The target is a HicA family toxin from a type II toxin-antitoxin system of Methylobacteriaceae: MRPLPPLEALAHASRLLEAQGFHETARNDRGDSRYLARGEGPERLRLSNHARTPKQRRIHPEVMASLVIRAPKTEAQVAALVAAVLRDYAGGLARRG

The starting design is an 89-residue minibinder: SEEEEELEEIISIIEALANGKIDVINEEKFAQLFKRLKELIKELKKKGKLKKYAKRLKRALSRYYRDANYGDDDYDDDFEDFMELIDNQ

Structure prediction before any mutation:
Amino acid sequence: MRPLPPLEALAHASRLLEAQGFHETARNDRGDSRYLARGEGPERLRLSNHARTPKQRRIHPEVMASLVIRAPKTEAQVAALVAAVLRDYAGGLARRG
Amino acid sequence: SEEEEELEEIISIIEALANGKIDVINEEKFAQLFKRLKELIKELKKKGKLKKYAKRLKRALSRYYRDANYGDDDYDDDFEDFMELIDNQ
């Protein structure tokens, strides 16, 4: 399988997360960071092609986990990354309880 | 020393982040990592052991912050605080 460029890989990750019940709630101004929620809670999962700064973590503590794709990924690699970020997201939800 | 080994491990993680080798980020763990980094810089500076790591650490942080600031609208002056802390003897 040919690798997807980072932005296409992130779009694919978003589709996989939507199949898991997530919906996009916001994007940054450039459109290369997406914030997803599942259910009614404030917690977010972030998809982006760049990491957050420590300031961004302090301002938006509701982001539990991020999937950051900066290099091409195959669809299989994206699926594995989505599974991994979902585990971190679930762990974050559990700790906020 | 244990502190020097820990600093080297943190630098390696930041290098991996900057180079796109870590894709899945547990946000709480990374917040604690940067907090711990600041503590280690201060401690090793007091002991006169920071200098041998300074160049590598500054390069790793510069790459990381350049990438992170690229996509966000907000300026993050924490980078300058790190540089000042590392450079002041």
């Amino acid at each position: 399988m040919r690798p997807l460029p980072p932005l296409e890989a992130l779009a694919h990750a978003s589709r996989l997360l939507e199949a898991q019940g997530f919906h996009e709630t916001a994007r940054n101004d450039r459109g290369d960071s997406r914030y997803l929620a599942r259910g009614e809670g404030p917690e977010r999962l972030r998809l982006s092609n760049h990491a957050r700064t420590p300031k961004q973590r302090r301002i938006h503590p509701e982001v539990m986990a991020s999937l950051v794709i900066r290099a091409p990924k195959t669809e299989a690699q994206v699926a594995a990354l989505v599974a991994a970020v979902l585990r971190d997201y679930a762990g974050g939800l559990a700790r906020r309880g | 020393s244990e502190e020097e080994e820990e600093l080297e491990e943190i630098i390696s993680i930041i290098e991996a982040l900057a180079n796109g080798k870590i894709d899945v980020i547990n946000e709480e763990k990374f917040a604690q990592l940067f907090k711990r980094l600041k503590e280690l810089i201060k401690e090793l500076k007091k002991k006169g052991k920071l200098k041998k790591y300074a160049k590598r650490l500054k390069r790793a942080l510069s790459r990381y912050y350049r990438d992170a600031n690229y996509g966000d609208d907000d300026y993050d002056d924490d980078f300058e605080d790190f540089m000042e802390l590392i450079d002041n003897q």

The site combines a target strand (Ala65 to Val68), neighboring loops and helices, and many arginines and lysines. All structures and binding outcomes here are predicted by computation, and none is measured. Each round makes replacements in the best design so far, called the reference, and is judged against it.

## Round 1

Problem: Binder Ile22 grazes target Val68 and Arg70, while binder Asp73 lies near the like-charged target Asp29. What follows from changing these loop residues, Ile22 to Leu and Asp73 to Ala?

Solution: Predicted affinity falls. Neither new residue keeps a steady contact, and binder Glu27 and Tyr64 lose hydrogen bonds to target Met64 and Arg57. Those losses may outweigh any relief from charge repulsion.

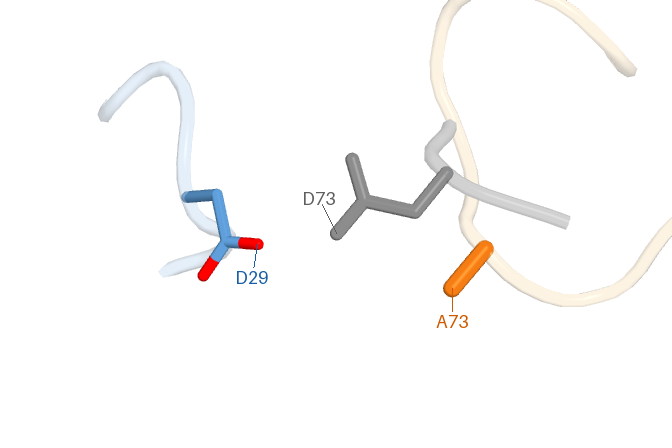
Asp73 to Ala beside target Asp29, with the old side chain gray, the new one orange and target residues blue. The close-ups each come from a single predicted structure, whose polar contacts are dashed; the text follows the consensus of the predictions, so the two can differ.

## Round 2

Problem: Binder Asp67, in helix 3, forms a salt bridge with target Arg70, and the loop backbone at binder Tyr75 hydrogen-bonds to target Lys55. How do Asp67 to Gly and Tyr75 to Met fare?

Solution: The calculation strongly disfavors them and cannot place the binder reliably. Glycine removes a charge partner and may loosen the helix, though methionine could also contribute.

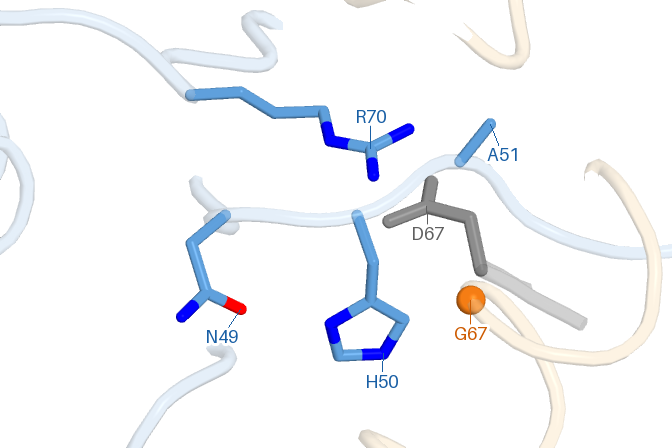
Asp67 to Gly near target His50, Ala51 and Arg70.

## Round 3

Problem: In binder helix 2, Glu28 pairs with target Arg95 and Phe34 rests on target Pro54. What happens with Glu28 to Asp and Phe34 to Leu?

Solution: Predicted affinity falls sharply, and no dependable binding arrangement emerges. Both replacements keep their chemical class but shorten the side chain, so lost reach is a possible cause.

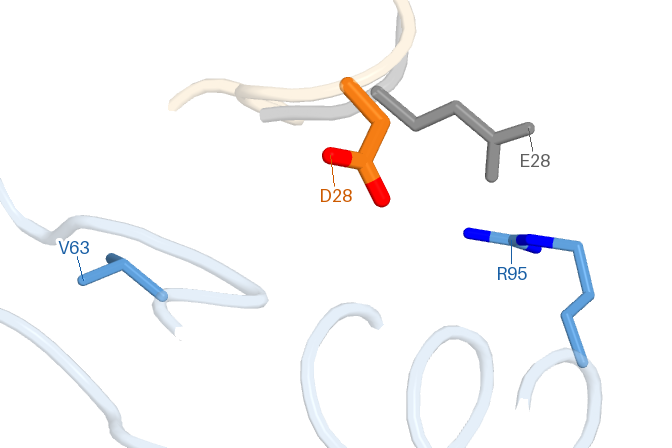
Glu28 to Asp, overlaid on the reference pose, with target Val63 and Arg95.

## Round 4

Problem: Ile25, in the binder's strand, shares a backbone hydrogen bond with target Ser66, and binder Glu28 meets target Arg95. What is the effect of Ile25 to Leu with Glu28 to Asp?

Solution: The pair is expected to reduce affinity. Leu25 contacts target Ala51, and Asp28 forms salt bridges with target Arg57 and Arg95. However, backbone bonds to target Ser66 and Met64 disappear, suggesting that extra charge pairing does not make up for poorer backbone alignment.

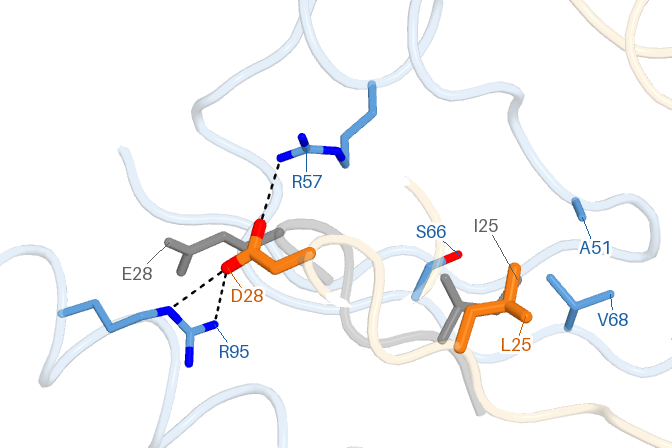
Ile25 to Leu and Glu28 to Asp among target Ala51, Arg57, Ser66 and Arg95.

## Round 5

Problem: Binder Phe34 lies against target Pro54, and binder loop residue Asp72 hydrogen-bonds to target His50. What do Phe34 to His and Asp72 to Asn do?

Solution: Predicted affinity is essentially unchanged, and the reference stays. His34 still covers Pro54, so another flat ring appears acceptable. Asn72 bonds to the backbone of target Ala51 and touches target Gln56, perhaps offsetting the lost bonds to target His50 and Lys55.

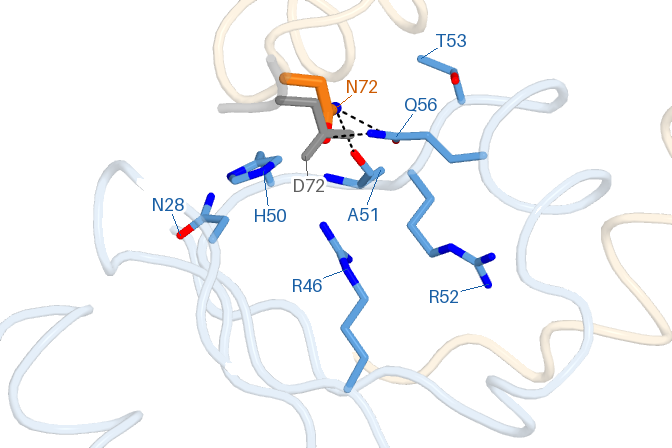
Asp72 to Asn with target His50, Ala51 and Gln56.

## Round 6

Problem: Binder Glu27, in helix 2, forms salt bridges with target Arg52 and Arg57, hydrogen-bonds to target Met64 and Ser66, and lies along target Val63 to Ala65. Binder Phe34 meets target Pro54. How do Glu27 to Met and Phe34 to Leu compare with the reference?

Solution: They are heavily disfavored by the calculation, leaving the binder's placement uncertain. Methionine cannot form salt bridges, a plausible cost, but Leu34 also appears in round 3 and may share responsibility.

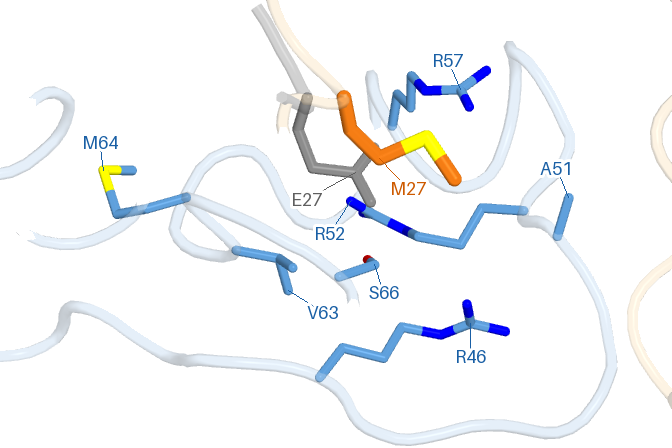
Glu27 to Met, overlaid on the reference pose, with target Arg52, Arg57, Met64 and Ser66.

## Round 7

Problem: Binder Glu27 engages target Arg52 and Arg57, while Ala68 in binder helix 3 sits against target Thr53. What comes of Glu27 to Asn and Ala68 to Phe?

Solution: A large reduction in affinity is expected, with no reliable model of the complex. Asparagine is polar but lacks glutamate's charge and length, and phenylalanine may crowd a space that fits alanine.

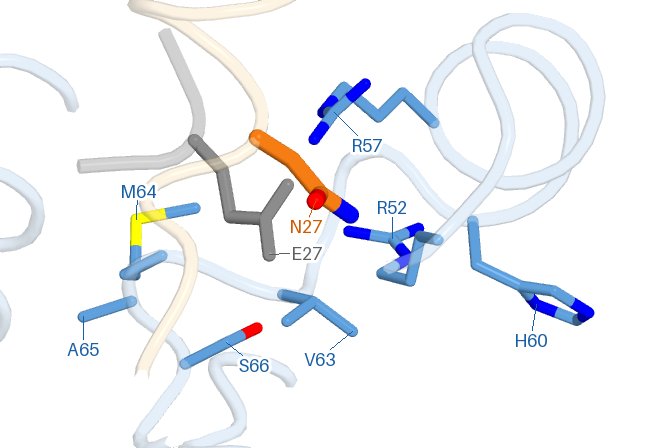
Glu27 to Asn, overlaid on the reference pose, near target Arg52, Arg57 and Ser66.

## Round 8

Problem: Leu17 in binder helix 1 hydrogen-bonds through its backbone to target Arg70, and binder Asp73 neighbors target Asp29. What results from Leu17 to Ala and Asp73 to Glu?

Solution: The calculation disfavors this pair. Ala17 only brushes Arg70, Glu73 has no steady partner, and binder Glu27 loses its salt bridge to target Arg57. Bulk at position 17 may help seat the binder, although its effect is not isolated.

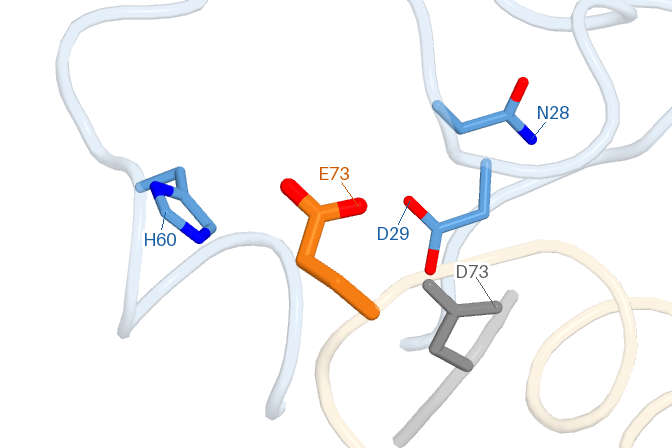
Asp73 to Glu with target Asn28, Asp29 and His60.

## Round 9

Problem: Binder Glu27 pairs with target Arg52 and Arg57, and binder Asp72 bonds to target His50. How does the design respond to Glu27 to Gln and Asp72 to Glu?

Solution: Predicted affinity falls steeply, and the binding geometry is unresolved. Glutamine keeps roughly the shape of glutamate without its charge. Every neutral residue tried at position 27 fares badly, suggesting that the charge matters, though each comes with a second replacement.

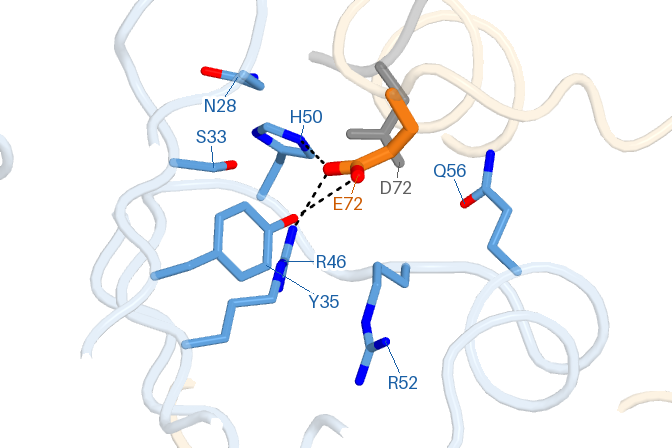
Asp72 to Glu near target Arg46, His50 and Arg52.

## Round 10

Problem: Phe30 in binder helix 2 leans on target Arg57, and binder Asp73 sits near target Asp29. What follows from Phe30 to Trp and Asp73 to Glu?

Solution: Predicted affinity rises, and both replacements enter the reference. Trp30 lightly touches target Arg52 and Pro54, while Glu73 lies against Asp29 despite their like charges. Binder Ala31 gains contact with Pro54, and the backbone of binder Ala68 bonds to target Gln56. The larger ring may shift the fit, but other contacts are lost and the gain has no clear explanation.

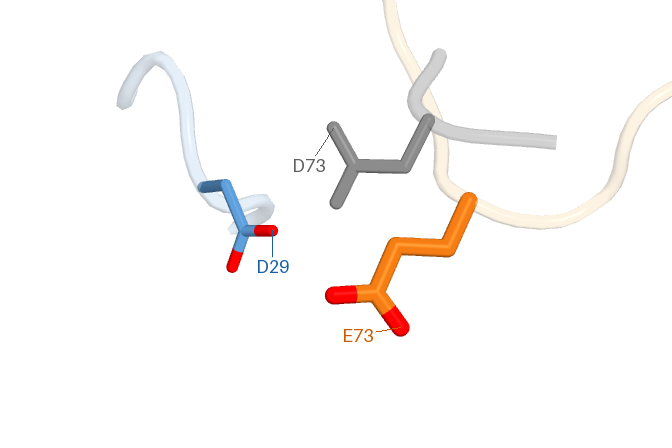
Asp73 to Glu beside target Asp29.

## Round 11

Problem: Val24 in the binder's strand touches target Leu81, and the backbone of Gly71 in binder helix 3 bonds to target Asn28. What happens with Val24 to Asp and Gly71 to Pro?

Solution: These replacements are expected to reduce affinity greatly, and they yield no trustworthy complex. Aspartate probably suits the nonpolar patch poorly, while proline restricts the backbone and removes its amide hydrogen.

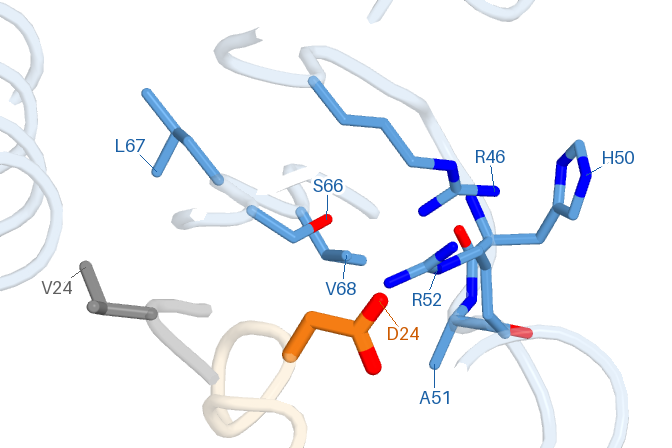
Val24 to Asp, overlaid on the reference pose, with target Ser66, Leu67 and Val68.

## Round 12

Problem: Binder Ile25 now skims target Ala51, Ser66 and Asp88, and binder Trp30 skims target Arg52 and Pro54. How do Ile25 to Met and Trp30 to Asp fare?

Solution: The calculation strongly disfavors them and finds no convincing placement. Such light contacts do not explain the loss. The original hydrophobic side chains may instead support the binder's own fold.

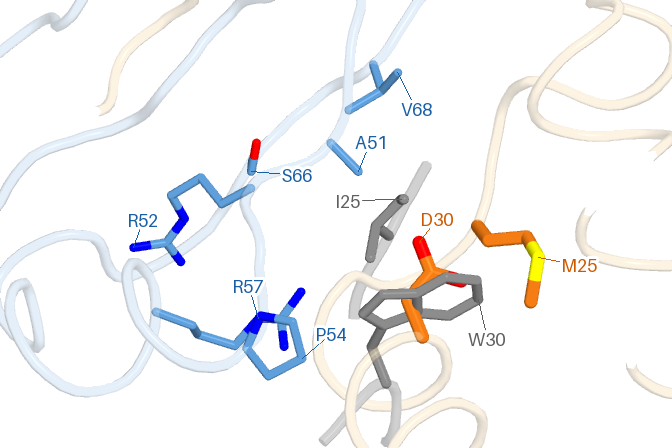
Ile25 to Met and Trp30 to Asp with target Ala51, Arg52, Pro54 and Ser66.

## Round 13

Problem: The backbone of Ala18 in binder helix 1 bonds to target Arg70, while binder Ile25 grazes target Ala51, Ser66 and Asp88. What do Ala18 to Gly and Ile25 to Ala do?

Solution: Predicted affinity falls far below the reference, and new contacts cannot be assigned confidently. Glycine tends to destabilize helices and alanine favors strands less than isoleucine does, so either could weaken the local structure.

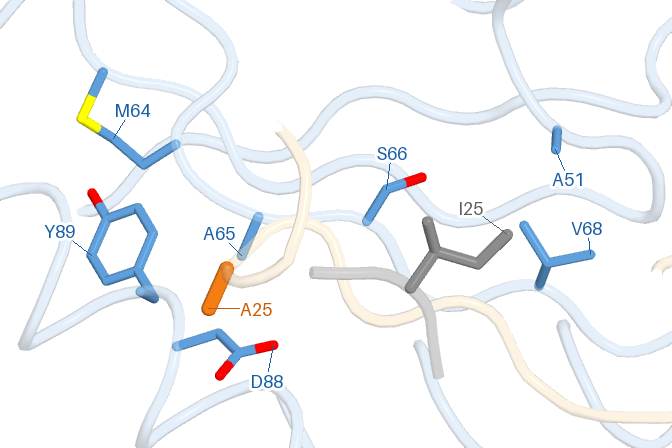
Ile25 to Ala, overlaid on the reference pose, with target Ala51, Ser66 and Asp88.

## Round 14

Problem: Binder Leu17 touches target Ala51 and bonds through its backbone to target Arg70, while binder Glu73 lies against target Asp29. What is the effect of Leu17 to Tyr and Glu73 to Asp?

Solution: The pair is expected to enhance affinity greatly, and this design becomes the reference. Tyr17 keeps leucine's contacts, adds a hydrogen bond to the Ala51 backbone and rests against Arg70. The restored Asp73 merely brushes target Asn28. Tyrosine's ring and hydroxyl plausibly help, as may the loss of contact with Asp29.

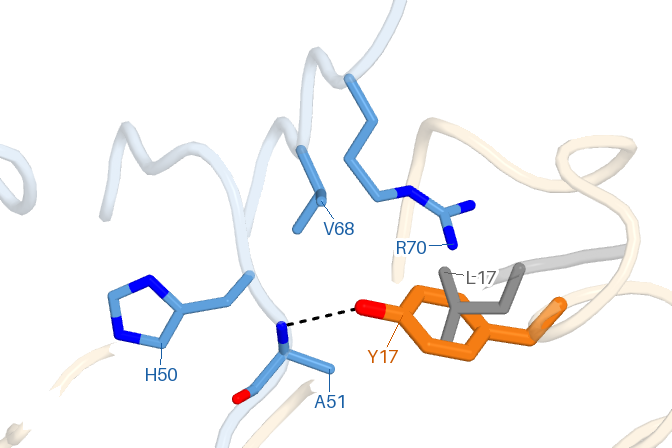
Leu17 to Tyr with target His50, Ala51, Val68 and Arg70.

## Round 15

Problem: Binder Tyr17 engages target Ala51 and Arg70, and the loop backbone at binder Asp74 bonds to target Gln56. What comes of Tyr17 to Gln and Asp74 to Glu?

Solution: Predicted affinity falls sharply. Gln17 retains only the backbone bond to Arg70, and binder Asp23 loses its backbone bond to target Val68. Glu74 keeps the Gln56 bond and adds one to target His60, making the missing tyrosine the likelier cause.

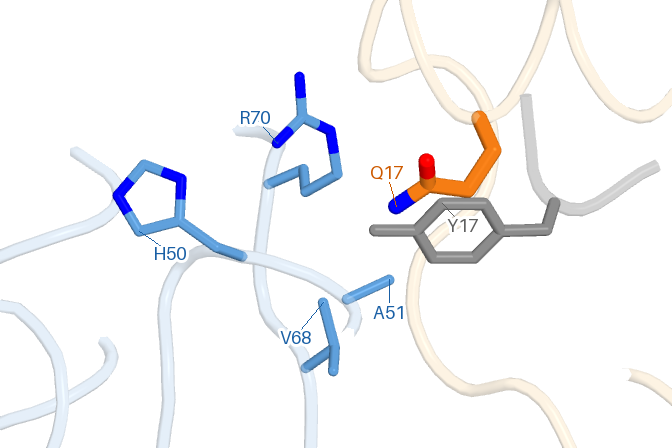
Tyr17 to Gln near target Ala51, Val68 and Arg70.

## Round 16

Problem: Binder loop residue Asp23 has a backbone bond with target Val68, a salt bridge with target Lys73 and contact with target Leu81. Binder Asp73 grazes target Asn28. How do Asp23 to Glu and Asp73 to Glu fare?

Solution: Predicted affinity stays about level, so the reference is kept. Glu23 preserves the same partners, and Glu73 has no steady contact. Both positions seem to tolerate the longer acid here.

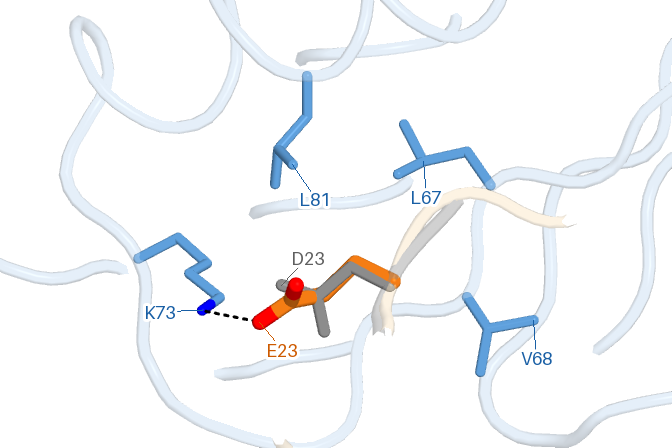
Asp23 to Glu with target Val68, Lys73 and Leu81.

## The resulting design

The best design comes from round 14 and is strongly favored over the start by the calculation. It carries Leu17 to Tyr and Phe30 to Trp: SEEEEELEEIISIIEAYANGKIDVINEEKWAQLFKRLKELIKELKKKGKLKKYAKRLKRALSRYYRDANYGDDDYDDDFEDFMELIDNQ

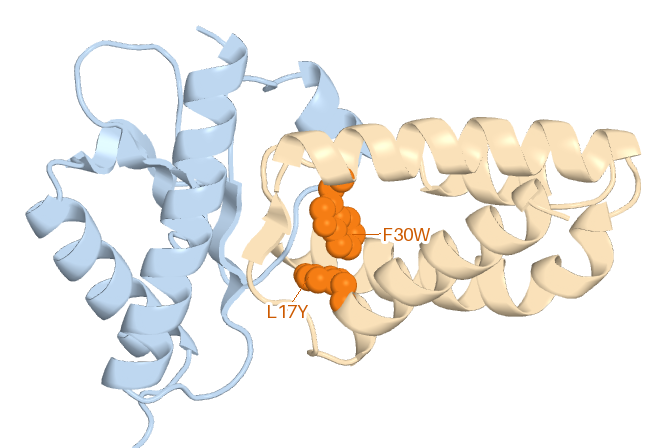
The final complex, with the target pale blue, the binder pale orange and the changed side chains, Tyr17 and Trp30, as orange spheres.

Because replacements come in pairs, preferences at single positions are inferences. The predictions favor tyrosine at binder position 17, reaching target Ala51 and Arg70, and rings at binder positions 30 and 34, against target Arg57 and Pro54. They also favor acids facing the target's positive charges: Glu27 for Arg52 and Arg57, Glu28 for Arg95, and either acid at position 23 for Lys73. In the binder's strand, the preferred residues are nonpolar and branched, with Val24 against target Ala84 and Val85 and the Ile25 backbone paired with target Ser66.

The predictions argue against neutralizing binder Glu27, shrinking positions 17 or 25, placing acids at 24 or 30, adding bulk at 68, and introducing glycine or proline into the binder's helices.